# Minibinder design against a HEPN domain-containing protein

The target was a HEPN domain-containing protein, of which this sequence may be a single domain: MVKIEILMQEKKVSKIKELELGRYINFLENSYQDNLEHCKKNIGDFPRWSIISGYYAMHDITKLLLAKRFRLKIEREIHATTIKVLREL

Its site was almost entirely helical, a mix of aliphatic, aromatic and charged side chains. The starting binder was a 94-residue minibinder: FTLAELLERAKRAVAEDAKRPGSGDRSERRKYARAFVPLIETFVAEFEAEVDGRTGPGSIRRWADPYEYLEDLPEYAVERRLRRAERQRRERDA

Computed backbone of the complex, before any changes:
Amino acid sequence: MVKIEILMQEKKVSKIKELELGRYINFLENSYQDNLEHCKKNIGDFPRWSIISGYYAMHDITKLLLAKRFRLKIEREIHATTIKVLREL
Amino acid sequence: FTLAELLERAKRAVAEDAKRPGSGDRSERRKYARAFVPLIETFVAEFEAEVDGRTGPGSIRRWADPYEYLEDLPEYAVERRLRRAERQRRERDA
């Protein structure tokens, strides 16, 4: 957690306000499922969309984990910061 | 495909898409998508288990290395396309 505190001091990670948490989680739950469905359905006719949707499903469920279990949101340098946070969990 | 071959093909297709979005053979992208989808399904299933508290936090740390391997996806390009599509959808519905 020490490294995550540094990321929070650098404003790369923030704590989610309790009032906003429910809406954020609900959005992510719907979004990752929708993106995963599109990833699986579009292999034949729209393979590029399948690949992009699959990447977004991975990103969405990672955000969901951070929000639901840790109340954390990634704010800046999103890809690099996400990796750093995953390693500290 | 083996897992190593899946990851290599994922990296190659991401690099090709980043250089020339919309270019390339549709048949080759279909082959890549078929290889990529099982990786995504495994990732999502393991993260779903951790979201539900069914696994310990150590179980998802091993995905940090594969996640970093996929960093060749230009995050700005993928997110920008999805944000643009979502914005256009909202504008049509408004």

All structures and changes in binding described here were predicted, and none was measured. Each candidate carried binder mutations made on the parent sequence, meaning the best design up to that point.

## Helices 3 and 4 and the end of helix 2

The first candidate combined Glu50Ile, Arg61Leu and Glu75Met and ranked level with the start, which remained the parent sequence. Ile50 gave up a salt bridge to target Arg69, Leu61 lost a hydrogen bond to the backbone of target Leu89, and Met75 moved from target His79 to Tyr55. New nonpolar contacts may have offset the polar losses.

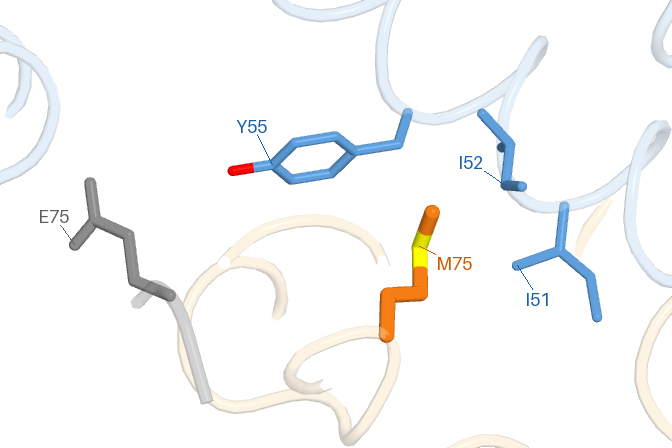
Glu75Met near target Ile51, Ile52 and Tyr55, with the old side chain gray, the new one orange and target residues blue. Each close-up shows one of several predicted models, with close polar atoms joined by dashes; the text follows the consensus of the predictions, so the two can differ.

Glu71Leu with Val78Tyr ranked higher and became the parent sequence. On helix 3, Leu71 kept the contact with target His79 and added Tyr55 and Ile83, a patch that plausibly suited leucine better than a carboxylate. On helix 4, Tyr78 left target Tyr56 and hydrogen-bonded to the backbone of Ile51 and Ile52. Either mutation could have supplied the gain.

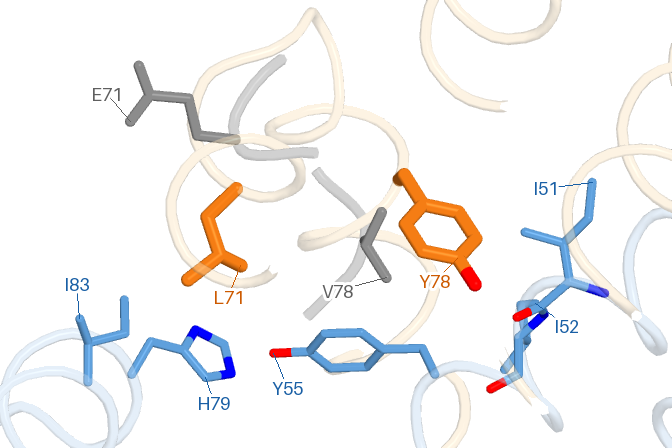
Val78Tyr and Glu71Leu with target Ile51, Ile52, Tyr55, His79 and Ile83.

Val51Phe, Arg61Ile and Leu82Phe made binding less likely, by the model, and were dropped. Phe51 exchanged target Lys68 for Ile61 and Leu64, Ile61 of the binder lost the hydrogen bond to target Leu89, and Phe82 came away from target Ile52. Greater hydrophobicity did not guarantee closer packing.

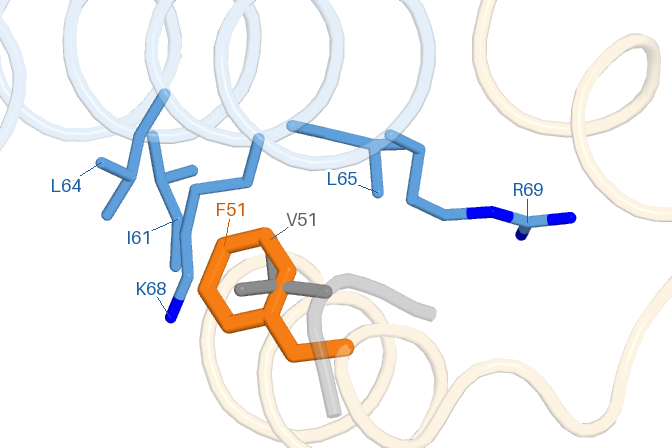
Val51Phe among target Ile61, Leu64, Leu65 and Lys68.

Leu82Tyr and Glu86Trp, both on helix 4, left the ranking about the same and were not kept. Trp86 reached target Trp49 where glutamate had made no lasting contact, but Tyr82 only grazed target Ile52, against which leucine had rested. The effects may have cancelled.

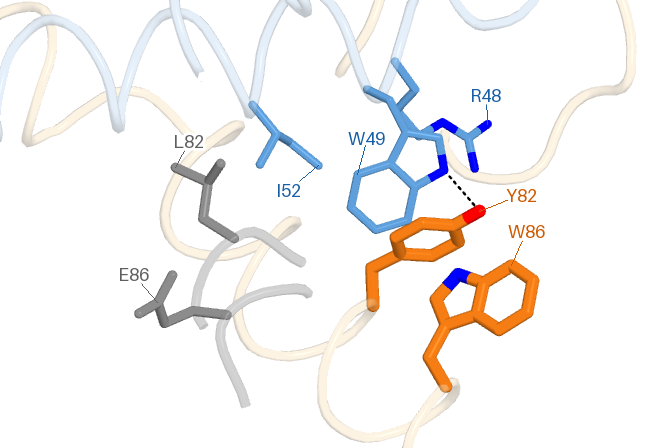
Leu82Tyr and Glu86Trp near target Arg48, Trp49 and Ile52.

## The surface around target Met58 and Leu65

A candidate carrying Phe47Met, Ile60Tyr, Leu70Phe and Arg80His ranked higher, and all four were carried forward. Loop residue 60 had touched only target Leu65; as tyrosine it also covered target Phe70, Leu86 and Leu89. The binder's Phe70 extended from target Met58 to Ile51 and Tyr55. Met47 lost target Leu86, and His80 stayed off the interface. Broader hydrophobic coverage by the two new aromatics at 60 and 70 was a likely cause, though neither was tested alone.

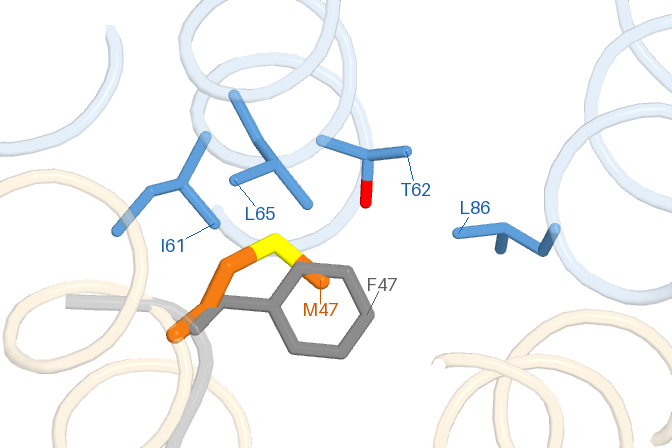
Phe47Met beside target Ile61, Thr62, Leu65 and Leu86.

With Ile40Ser, Leu71Met and Arg83Leu, the design ranked lower and was set aside. Ser40 on helix 2 lost target Cys39 and placed a small polar group against Gly54 and Met58. That may have outweighed the wider reach of Met71, which added target Met58 and His59. Position 83 made no stable contact in either form.

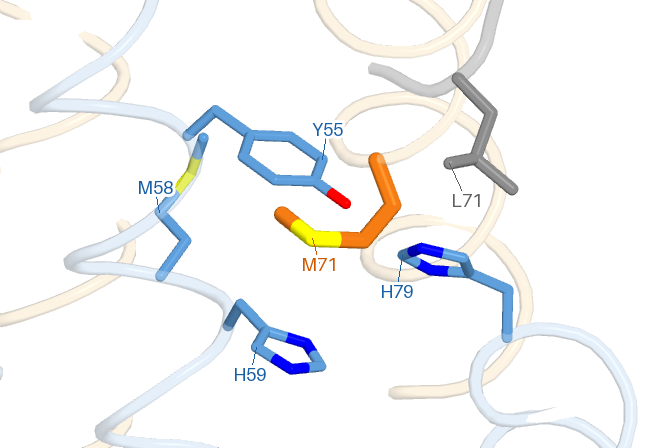
Leu71Met with target Tyr55, Met58, His59 and His79.

Tyr67Leu plus Arg81Gln was about as likely to bind, by the model, so the parent sequence stood. Leu67 surrendered the hydrogen bond to target His59 but lay against Tyr55, Met58 and Thr62, while Gln81 remained clear of the target. The tyrosine hydroxyl therefore appeared dispensable.

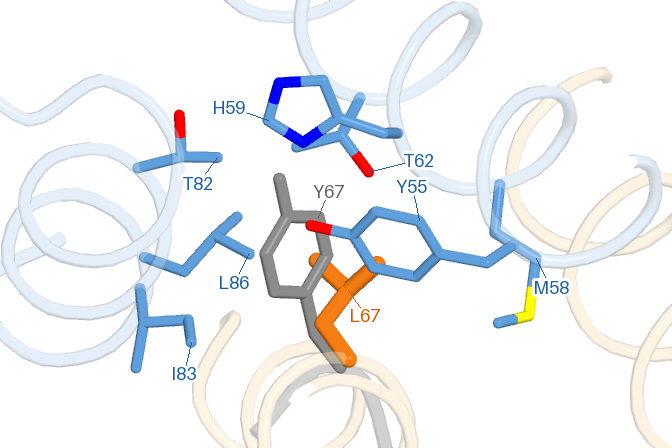
Tyr67Leu near target Tyr55, Met58, His59 and Thr62.

Val44Ile, Glu50Leu, Tyr60Phe and Phe70Met together ranked lower and were discarded. Ile44 gained target Ala57, but Leu50 lost target Leu65 and the Arg69 salt bridge, Phe60 lost target Leu86, and Met70 retained only target Met58. Shrinking coverage of the hydrophobic surface probably contributed.

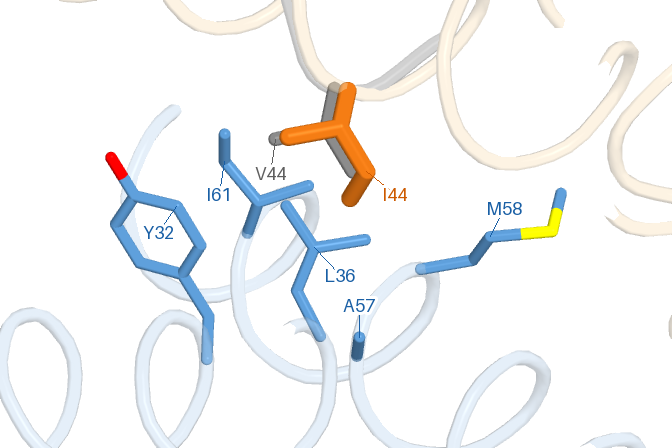
Val44Ile among target Tyr32, Leu36, Ala57, Met58 and Ile61.

## The flanks and the patch at target Tyr55

The set Ala33Glu, Arg61Lys and Tyr76Glu was less likely to bind, by the model, and was not retained. Ala33 had fitted against target Pro47 and Ile51, where a larger, charged residue presumably sat poorly; Glu33 met target Ile43 instead, and the binder shifted. Glu76 lost tyrosine's packing with target Tyr55 and hydrogen bond to His79. Lys61 still touched target Arg87.

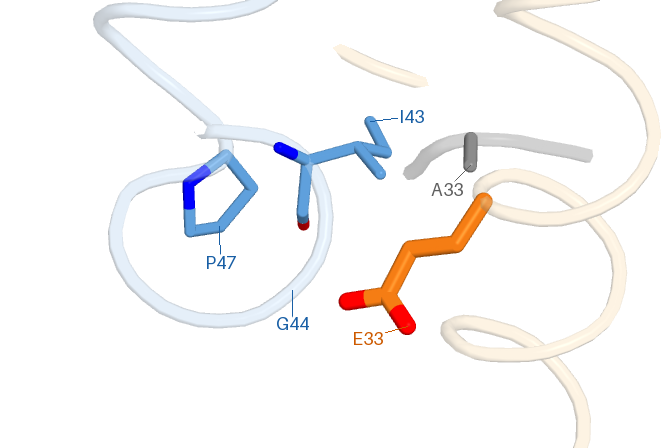
Ala33Glu beside target Ile43, Gly44 and Pro47.

Ala64Arg, Asp65Glu, Phe70Tyr and Leu71Gly ranked far lower, leaving the parent sequence in place. The binder moved on the target, and although Arg64 hydrogen-bonded to the backbone of target Leu86 and Arg87, Glu65 lost the salt bridge to that arginine. Tyr70 and Gly71 both let go of target Tyr55. Glycine may also have destabilized helix 3.

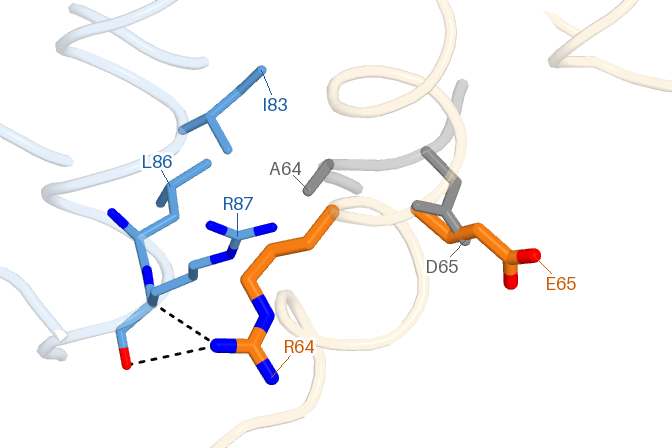
Ala64Arg and Asp65Glu near target Ile83, Leu86 and Arg87.

Next came Tyr67Phe, Phe70Gln, Leu73Asn and Tyr76Trp, which ranked lower and went no further. Phe67 touched only target Met58, and the other three had no persistent partner. Positions 67, 70 and 76 had all met target Tyr55, so uncovering that ring was a plausible cost.

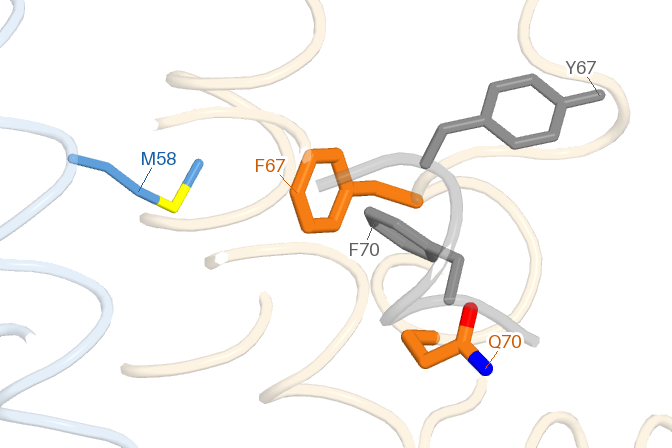
Tyr67Phe and Phe70Gln with target Met58.

## Helix 2 and its neighbors

Arg29Asp, Arg34Met and Glu48Gln made binding far less likely, by the model, and were rejected. Asp29 formed a salt bridge with target Arg48, Gln48 kept the hydrogen bond to target Tyr32, and Met34 only brushed target Ile43. These local changes hardly explained so large a fall, but the binder also repositioned, separating its Glu50 from target Leu65 and breaking its salt bridge to Arg69.

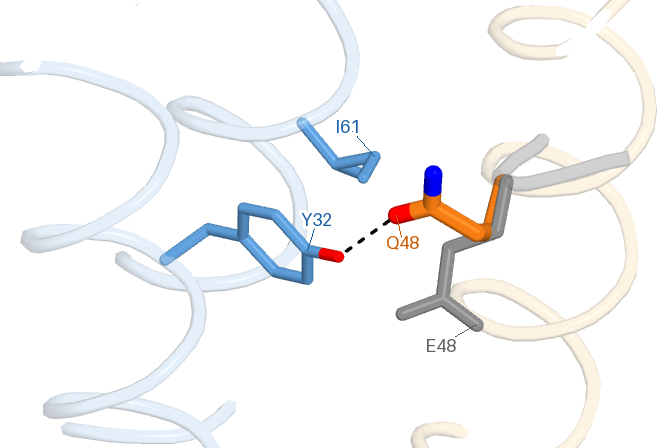
Glu48Gln beside target Tyr32 and Ile61.

The candidate with Phe36Ile, Glu48Trp and Phe70Tyr ranked far lower and was dropped. Ile36 no longer reached target Ile51, and Trp48 lay against target Tyr32 without the former hydrogen bond. Tyr70 kept its packing and added hydrogen bonds to the target backbone, so the damage may have lain along helix 2, where Ile40, Val44 and Glu50 also lost contacts.

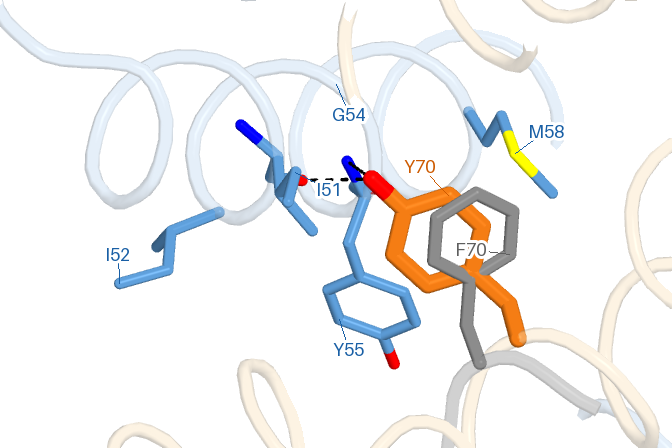
Phe70Tyr with target Ile51, Gly54, Tyr55 and Met58.

Glu48Arg, Tyr67Leu and Arg84Asp made the design more likely to bind, by the model, and it became the parent sequence. The binder's Arg48 preserved the hydrogen bond to target Tyr32 and added a salt bridge to Glu29, despite the like charge of target Lys68 nearby. Leu67 rested on target Tyr55, Met58 and Ile83, while Asp84 had no regular partner. Because Tyr67Leu had earlier been part of a neutral candidate, the new salt bridge was the likeliest explanation, though it was not isolated.

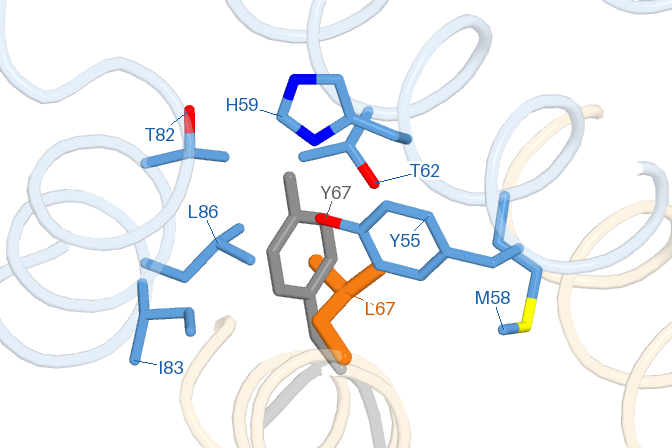
Tyr67Leu among target Tyr55, Met58, His59 and Ile83.

Combining Arg30Asp, Tyr32Arg, Phe43Leu and Tyr60Phe lowered the ranking, and none was kept. Asp30 lost the hydrogen bond to the backbone of target Gly44. Binder positions 32, 43 and 60 withdrew from target Ile51, Ile61 and Leu86, respectively, suggesting that the original aromatics filled the surface better.

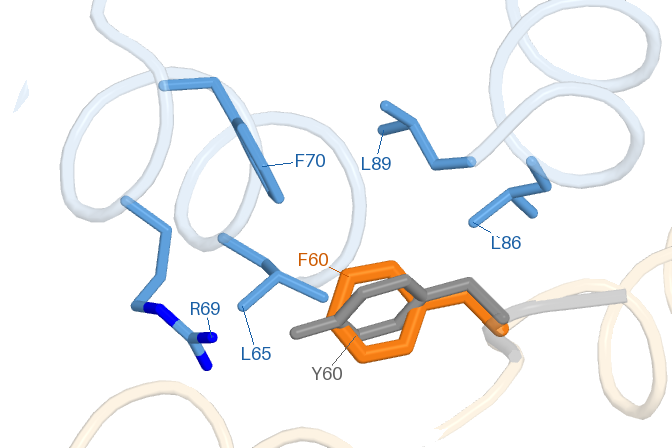
Tyr60Phe near target Leu65, Phe70, Leu86 and Leu89.

Arg34Ala with Arg83Lys ranked about level and did not replace the parent sequence. The arginines' contacts with target Ile43 and Tyr56 disappeared, while binder Ala33 picked up Ile43. Both arginines seemed to contribute little.

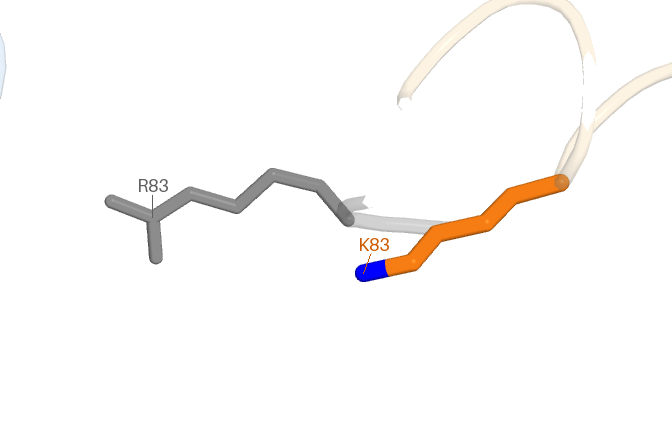
Arg83Lys, with no target residue close enough to be drawn.

## The whole interface

The best design carried Phe47Met, Glu48Arg, Ile60Tyr, Tyr67Leu, Leu70Phe, Glu71Leu, Val78Tyr, Arg80His and Arg84Asp. It ranked far higher than the start, and its interface was predicted with confidence.

Its sequence was: FTLAELLERAKRAVAEDAKRPGSGDRSERRKYARAFVPLIETFVAEMRAEVDGRTGPGSYRRWADPLEYFLDLPEYAYEHRLRDAERQRRERDA

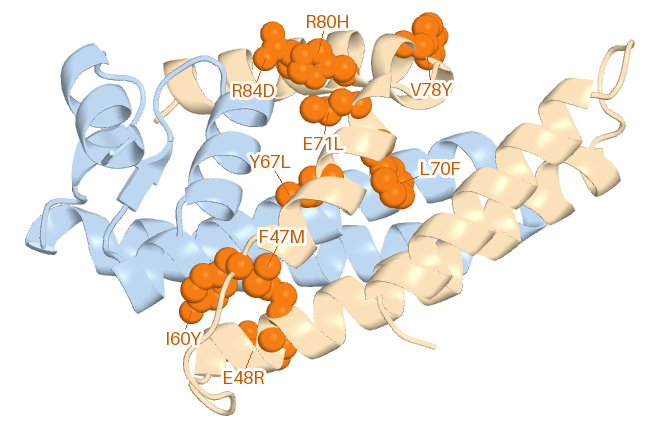
The final complex, with the target pale blue, the binder pale orange and side chains that differ from the start as orange spheres.

The predictions favored broad hydrophobic coverage of target Ile51, Tyr55, Met58, Ile61 and Leu65. On binder helix 2, that meant a small Ala33, aromatics at 32, 36 and 43, and nonpolar side chains at 40, 44 and 47. Beyond it they favored Tyr60, Phe70 and Leu71, with either leucine or tyrosine at 67. At the edges, binder Arg48 paired with target Glu29, Glu41 with target Lys40, and Asp65 and Glu68 with target Arg87.

Since mutations always came in groups, these preferences remained inferences. The predictions went against every candidate that replaced binder Phe70 or Tyr60, and against those that put polar residues at 33 or 40, glycine at 71, or glutamine or tryptophan at 48.